Nanobody variants against a bacterial GNAT family N-acetyltransferase

The target is a bacterial GNAT family N-acetyltransferase, with the sequence: MREGPPQEEQAAADAPALETRVDQRLCYSLSFFARGELVGRAQLHFHDQRTVDIVDLFVVPERRGRGLGKAILRHCLTVARTLGARVVTAHTAPANRPAYRLFLSLGFRPCQEEHHLELDLDRI

The starting nanobody, numbered sequentially rather than by an antibody scheme, is: EVQLVESGGGVVQPGGSLRLSCVASRITISNNVMAWYRQTPGNQRDWLATIFSDGDTYYADSVKGRFTVSRDNAKNTVYLQMNSLRPEDTALYYCRDYDDGYWGQGTLVTVSS

Predicted structure:
């Protein structure tokens, strides 16, 4: 008489109870055109009505290094302000020197947390 | 082991100056993005300045015009020149290697009469 290990039955009973919290966030996709041609994209992800994260900021490869990234980011900030944001966040590694330099040039402040930058729109 | 060692902190009167140094060992920082932060008790570290390997610099508004970050790659060192110091500049000052994620242990600056 040999029974299966009781651990199989108790493994499911020992699993922690899971809580699920579901949040909805507004996401705005921005496409930027010069003379009818796409030159870049970005997304604005609202965490709440006042805080927006800029993600997936993109300049088409053939237009990089010519100031378009700064212009696109400025437009993102204008759209964010119009939509009611007060704080804009971004995340990029310092090894991504073009993106990091770009955010600093527009007044983003690096946070203590790795890769996190923040701009208070009321201060510009 | 890699170390960033800050030095040059001390007690200074309002309006005074101090120069902080951050010397790296067991890592070469000449191609790295380096930064200075400061921390007061009960708060997170606040960013002050960033210096890129090409010498470009960026400053927080609270210190712009008073603090200057610089580097000497031959000495594997980053500096923070602090002028026109105020009591609110009293803090523990940290050097950071952004590329590799290292922090120094900090050097204390006290500005009081």
């Amino acid at each position: 008489m040999r029974e299966g290990p009781p651990q199989e039955e108790q493994a499911a009973a020992d699993a922690p109870a899971l809580e699920t919290r579901v949040d909805q966030r507004l996401c705005y996709s921005l496409s930027f055109f010069a003379r009818g041609e796409l030159v870049g994209r970005a997304q604005l992800h609202f965490h709440d009505q006042r805080t927006v994260d800029i993600v997936d900021l993109f300049v088409v490869p053939e237009r990089r290094g010519r100031g378009l990234g700064k212009a696109i980011l400025r437009h993102c900030l204008t759209v964010a302000r119009t939509l009611g944001a007060r704080v804009v966040t971004a995340h990029t590694a310092p090894a991504n020197r073009p993106a990091y330099r770009l955010f600093l040039s527009l007044g983003f402040r690096p946070c203590q947390e790795e890769h996190h930058l923040e701009l208070d729109l009321d201060r510009i | 082991e890699v170390q960033l060692v800050e030095s040059g902190g001390g007690v200074v009167q309002p309006g005074g100056s101090l120069r902080l140094s951050c010397v790296a060992s067991r890592i070469t920082i000449s191609n790295n993005v380096m930064a200075w932060y400061r921390q007061t008790p009960g708060n997170q570290r606040d960013w002050l300045a960033t210096i890129f390997s090409d010498g470009d610099t960026y400053y927080a508004d609270s210190v712009k015009g008073r603090f200057t970050v610089s580097r000497d790659n031959a000495k594997n060192t980053v500096y923070l020149q602090m002028n026109s110091l105020r009591p609110e500049d009293t803090a523990l000052y940290y050097c950071r290697d952004y590329d590799d994620g290292y922090w120094g242990q900090g050097t204390l600056v006290t500005v009081s009469s």

All structures here are computed, and the effect of each mutation is inferred from a score for the predicted interface rather than measured.

The first variant carries N32->A in the nanobody's CDR1 and is inferior to the starting design by the score. The asparagine only grazes the target's R97, and alanine makes no lasting contact. Nanobody F52 gains packing against R97, but framework hydrogen bonds to the target's R109 and E113 disappear, as does the packing of nanobody Y58 on target R101. The cost may therefore come from a shift in how the nanobody sits.

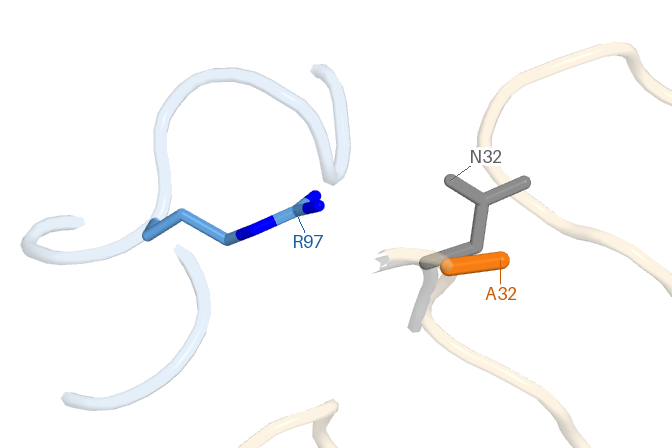
N32->A beside target R97, with the old side chain in gray, the new one in orange and the target in blue. In every panel, a dashed line is a polar contact in that particular model; the text goes by what most predictions agree on, which may be fewer bonds.

Y58->M, in CDR2, is predicted to destabilize the complex severely. The tyrosine lies against R101, L104 and S105 on a target helix, and with methionine the model finds no dependable binding position. Methionine is hydrophobic, but a flexible chain is probably a poor substitute for a broad, rigid ring.

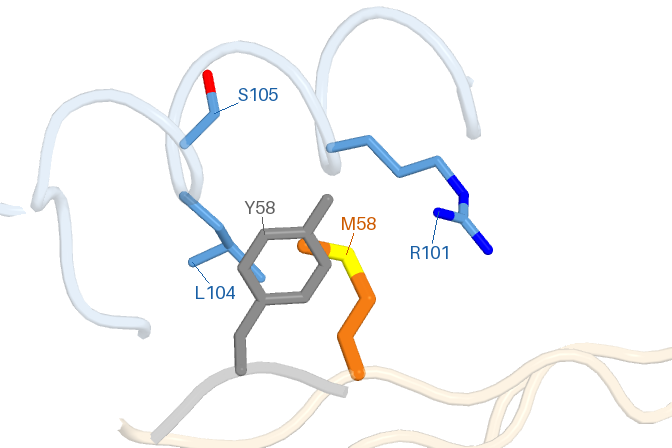
Y58->M with target R101, L104 and S105.

With D56->R, also in CDR2, the modelled interface deteriorates sharply. The aspartate forms a salt bridge with the target's R101, whereas the arginine variant cannot be placed with confidence. The mutation removes an attraction and brings a second positive charge toward R101, and either could contribute.

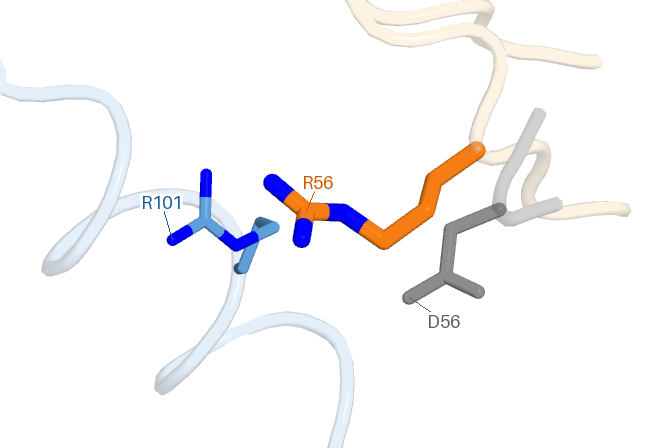
D56->R with target R101.

The next variant combines T50->D in CDR2 with Y98->P in CDR3 and is far inferior by the score. The threonine hydrogen-bonds to the target's Y100 and packs against Y100 and L104, while the tyrosine rests on target P94 and Y100. No reliable arrangement survives the pair. Aspartate puts a charge at a largely nonpolar contact and proline constrains the loop backbone, but their effects cannot be separated.

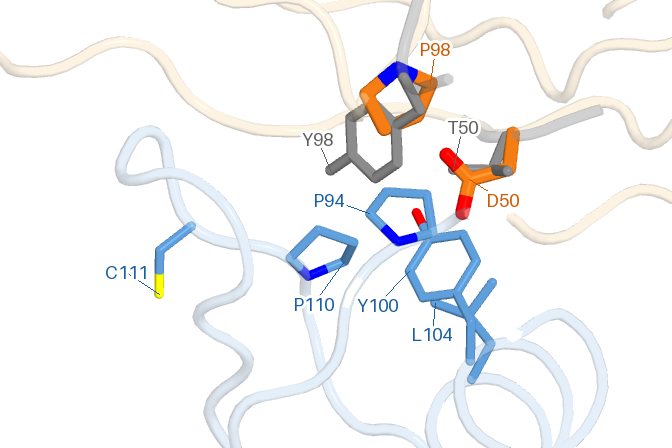
T50->D and Y98->P, laid onto the earlier design's pose, with target P94, Y100, L104, P110 and C111.

V33->E in CDR1 together with Y58->W is predicted to destabilize the complex greatly. The valine packs against the target's R97 and Y100, and the tyrosine covers target R101, L104 and S105, but the variant's placement is too uncertain to assign new contacts. Glutamate may spoil a small hydrophobic contact, tryptophan may be too bulky, or both.

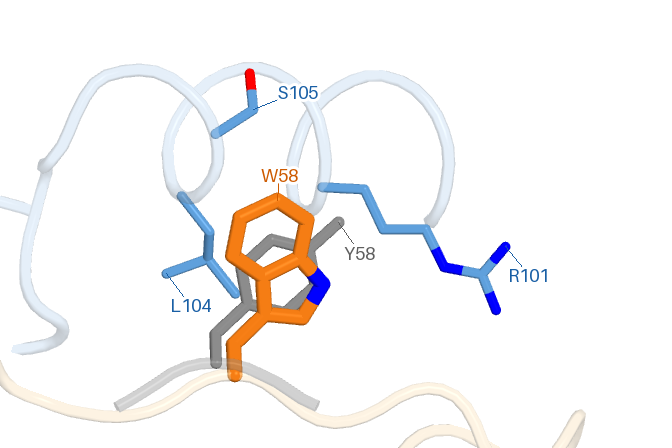
Y58->W with target R101, L104 and S105.

The modelled interface improves with N31->D in CDR1, and this variant replaces the starting design as the running best. Both residues make a backbone hydrogen bond to the target's R97, so the direct contact does not explain the gain. Elsewhere, nanobody F52 now packs against R97, and nanobody R96 hydrogen-bonds to the backbone of target Q112. A negative charge may also suit this arginine-rich surface, although residue 31 forms no salt bridge.

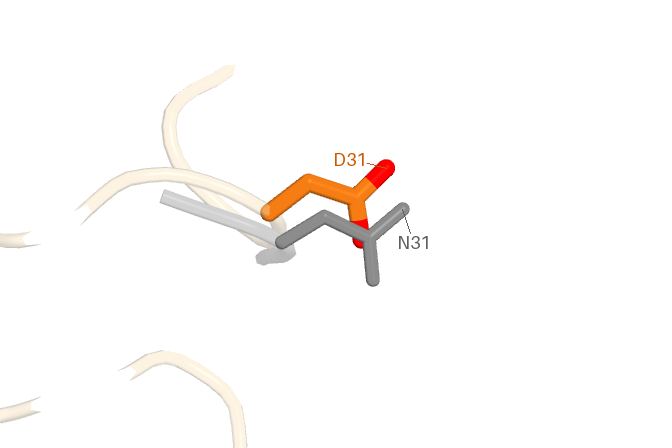
N31->D, with no target residue close enough to be drawn.

N32->K, made on the design carrying D31, leaves the score essentially unchanged and is not kept. The asparagine's glancing contact with target R97 gives way to a lysine with no consistent partner. Alanine also lacks that contact yet fares worse, so its loss alone is unlikely to explain the earlier result.

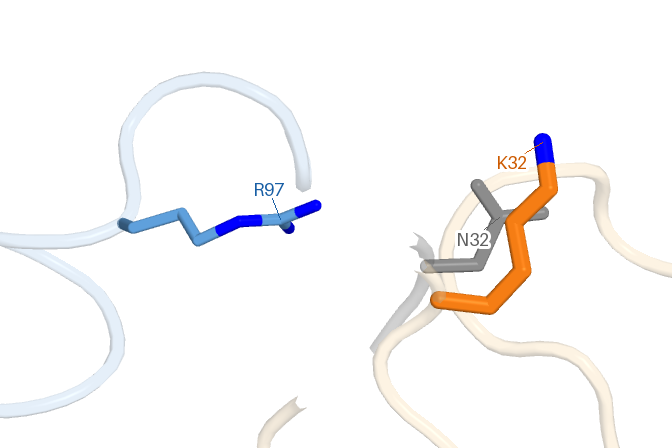
N32->K with target R97.

D31->E is predicted neither to stabilize nor to destabilize the complex appreciably, and D31 stays. Glutamate retains the negative charge and the backbone hydrogen bond to the target's R97. A contact made through the main chain would be expected to tolerate one extra methylene in the side chain.

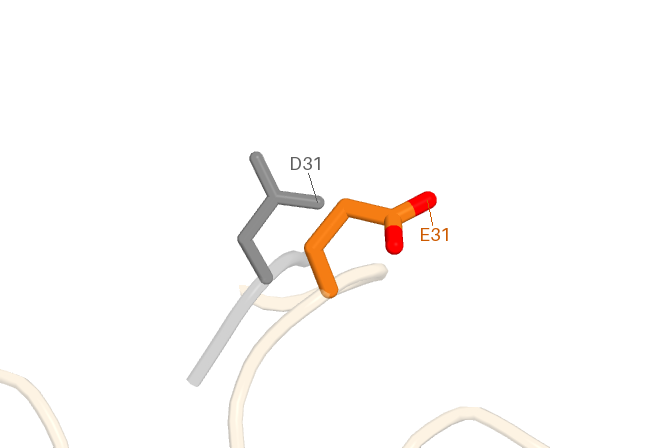
D31->E, with no target residue near enough to be shown.

By the score, D54->G in CDR2 is far inferior to the running best. The aspartate supplies a second salt bridge to the target's R101, and glycine has no stable contact. Nanobody R96 picks up a salt bridge with target E114, but both it and nanobody R45 lose contacts with target Q112. The missing ion pair is a plausible cause, and glycine may also loosen the loop.

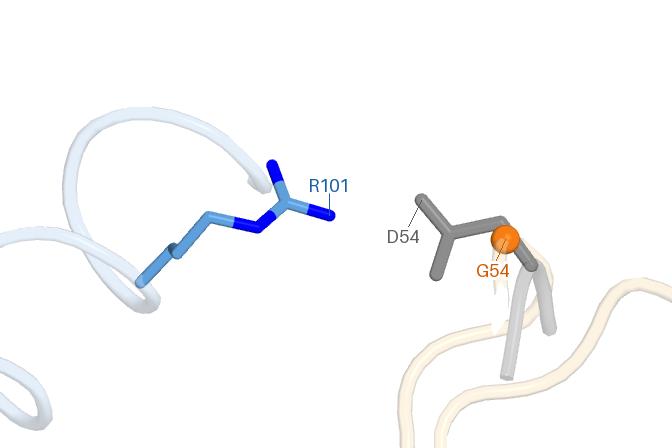
D54->G with target R101.

Y58->N makes the modelled interface deteriorate severely. In place of the tyrosine's packing across target R101, L104 and S105, there is no well-defined complex. Asparagine is polar like the tyrosine hydroxyl, but it is probably too small to cover the same stretch of helix.

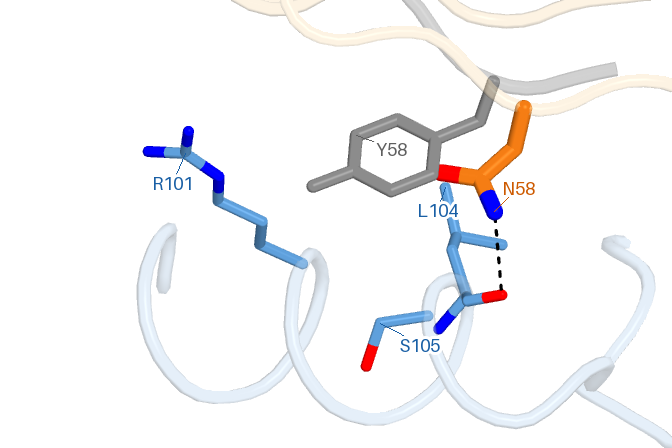
Y58->N with target R101, L104 and S105.

Together, N32->K and D54->E are predicted to stabilize the complex, and both join D31 in the running best. Lysine, like the asparagine before it, only brushes the target's R97, and glutamate preserves the salt bridge with target R101. Since N32->K alone makes no clear difference on the same background, D54->E is the likelier source of the gain, though the two may cooperate. The longer acid may meet R101 at a better angle, but the contacts themselves are unchanged.

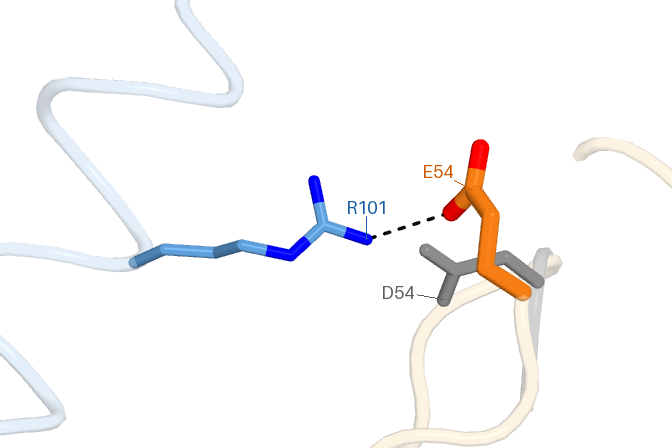
D54->E with target R101.

T50->K is far inferior by the score. In the running best, the threonine packs against the target's L104, and with lysine the nanobody has no convincing position on the target. A long, charged side chain probably fits badly in this compact, nonpolar site. The earlier variant containing D50 is consistent with a poor tolerance of charge here, although it carries a second mutation.

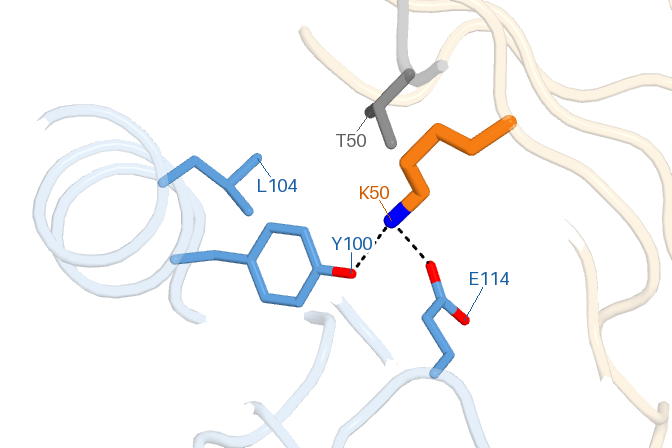
T50->K with target Y100, L104 and E114.

A large deterioration of the modelled interface follows D56->Y. The salt bridge to target R101 is lost, and no trustworthy arrangement takes its place. An aromatic ring can stack on an arginine, but that evidently does not compensate here. With both arginine and tyrosine faring so badly, position 56 appears to need its negative charge, its small size or both.

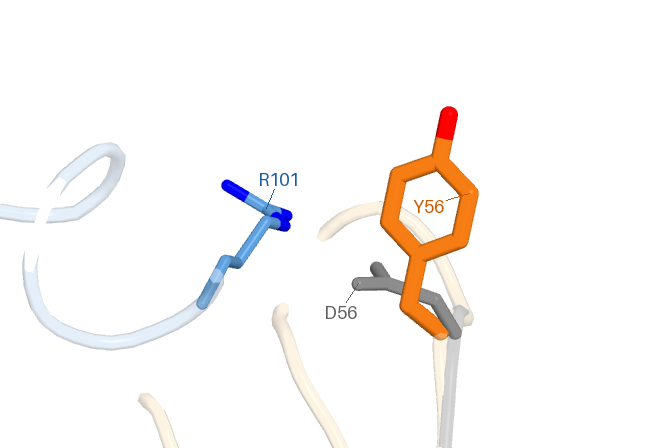
D56->Y, laid onto the earlier design's pose, with target R101.

The combination of E54->R and Y98->G is predicted to destabilize the complex. Arginine replaces the salt bridge to target R101 with a close approach of like charges. Glycine scarcely reaches the target's P94 and E114, whereas the tyrosine packs against target P94, Y100 and P110. Nanobody Y37 and R45 also lose their hold on target C111 and Q112, although nanobody Q44 gains contacts with Q112. Either mutation could be responsible. The penalty is smaller than that of D54->G on the earlier background, so losing the acid at 54 does not carry a fixed cost.

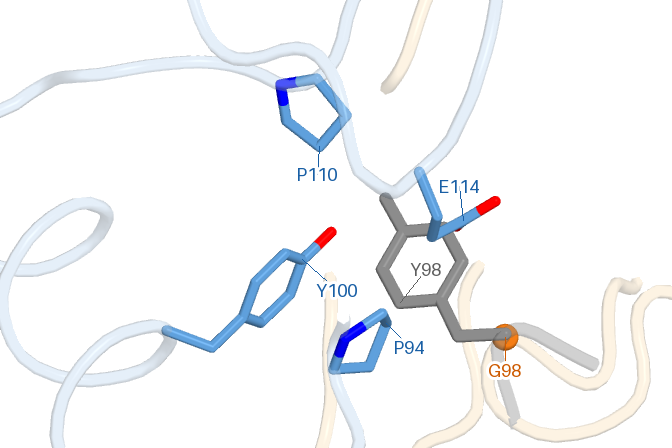
Y98->G with target P94, Y100, P110 and E114.

A variant with Y98->H and D99->N, both in CDR3, is inferior by the score. Histidine keeps the packing on target P94 and P110 but meets target Y100 through a hydrogen bond instead. Asparagine gives up the aspartate's salt bridge with target R97 and only skims P94 and A95. Nanobody S53 and E54 now engage R97, while nanobody W47 loses its packing on target L104. The neutralized acid is a reasonable suspect, but the histidine may share the cost.

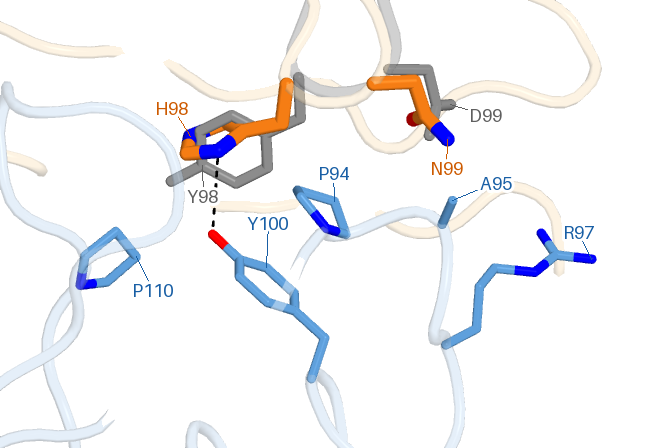
Y98->H and D99->N with target P94, A95, R97, Y100 and P110.

With Y58->E, the modelled interface deteriorates greatly. Of the tyrosine's three target partners, R101, L104 and S105, glutamate keeps only L104, and it forms no salt bridge with R101. Nanobody V33 and T50 regain contacts with target Y100, while F52 and Y98 lose packing on the target's R97 and P94, respectively. An acid near this arginine is apparently not enough when it displaces the ring.

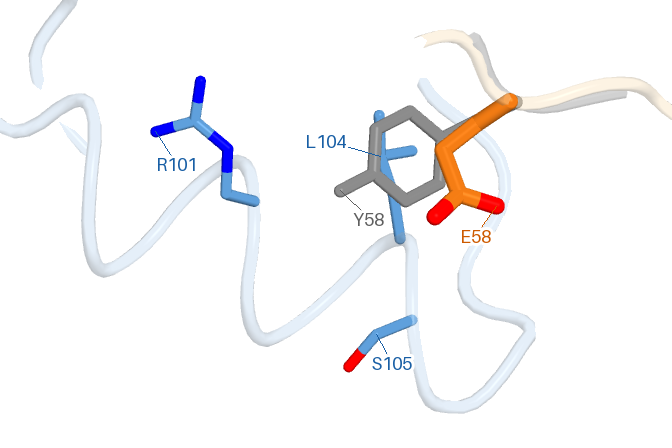
Y58->E with target R101, L104 and S105.

Y58->Q is likewise predicted to destabilize the complex strongly. Glutamine also packs only on target L104, leaving R101 and S105, and added contacts from nanobody Q44 and T50 do not make up the difference. Because the neutral amide behaves like the acid, lost coverage of the helix is a better explanation than charge.

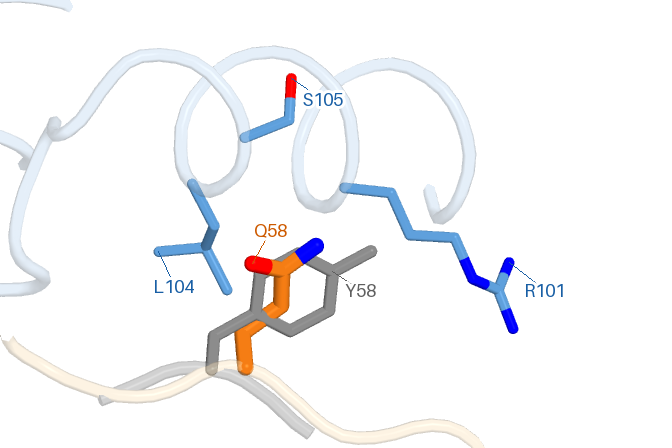
Y58->Q with target R101, L104 and S105.

Y98->L is superior by the score and becomes the running best. Leucine keeps the tyrosine's packing against target P94 and Y100 but gives up P110, whose backbone now accepts a hydrogen bond from nanobody Y37 in the framework. This site evidently needs no aromatic ring. A smaller hydrophobic side chain may fill it adequately while letting the framework settle against the neighboring target loop.

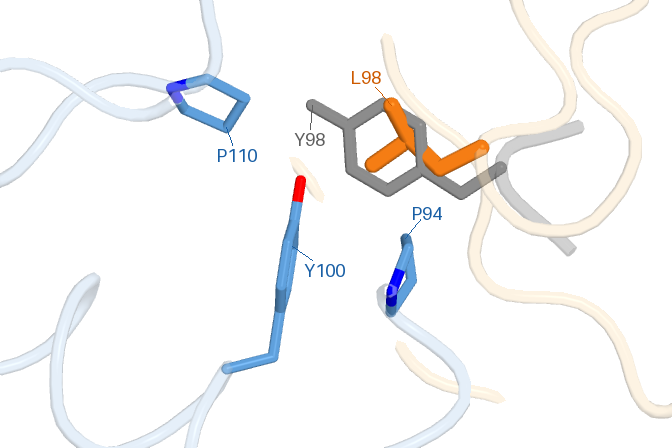
Y98->L with target P94, Y100 and P110.

The best design overall carries N31->D, N32->K, D54->E and Y98->L. It is far superior to the start by the score, and its interface is predicted with confidence. Its sequence is: EVQLVESGGGVVQPGGSLRLSCVASRITISDKVMAWYRQTPGNQRDWLATIFSEGDTYYADSVKGRFTVSRDNAKNTVYLQMNSLRPEDTALYYCRDLDDGYWGQGTLVTVSS

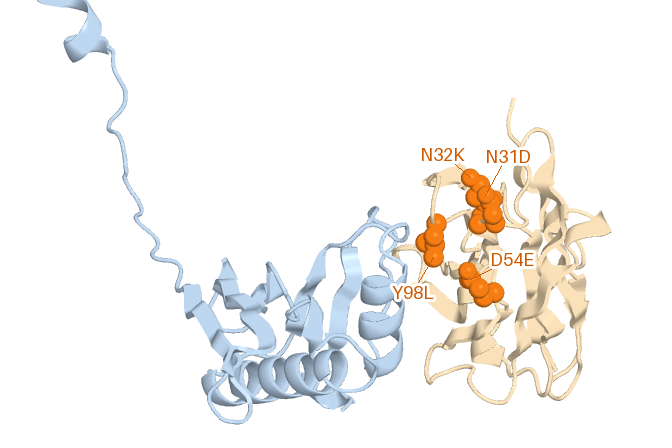
The final complex, with the target in pale blue, the nanobody in pale orange and the side chains that differ from the start as orange spheres.

The predictions favor a binder that meets the arginines of the target's helix with acids. In the nanobody, D56 and an acid at 54, apparently best as glutamate, pair with target R101, and D99 pairs with target R97. Nanobody position 31 reaches R97 through its backbone and does about equally well with either acid. Neighboring position 32 has little direct contact and accepts asparagine or lysine, though alanine is disfavored.

Alongside these charges, the predictions favor close packing. The nanobody's Y58 spans target R101, L104 and S105, and every single replacement tried there is strongly disfavored. Compact, uncharged T50 suits target L104, and leucine is preferred to tyrosine at nanobody position 98, against target P94 and Y100. Nanobody F52 packs along the same helix. The framework's Y37, Q44, R45, D46, W47 and W103, with R96 from CDR3, hold the target loop from R109 to E113, and nanobody D61 pairs with target R123. These further positions are never mutated, so their preferences remain untested.

What the predictions disfavor is removing or reversing the nanobody's negative charges facing target R101, placing a charged side chain at nanobody position 50, and exchanging the ring of its Y58 for a smaller or more flexible side chain.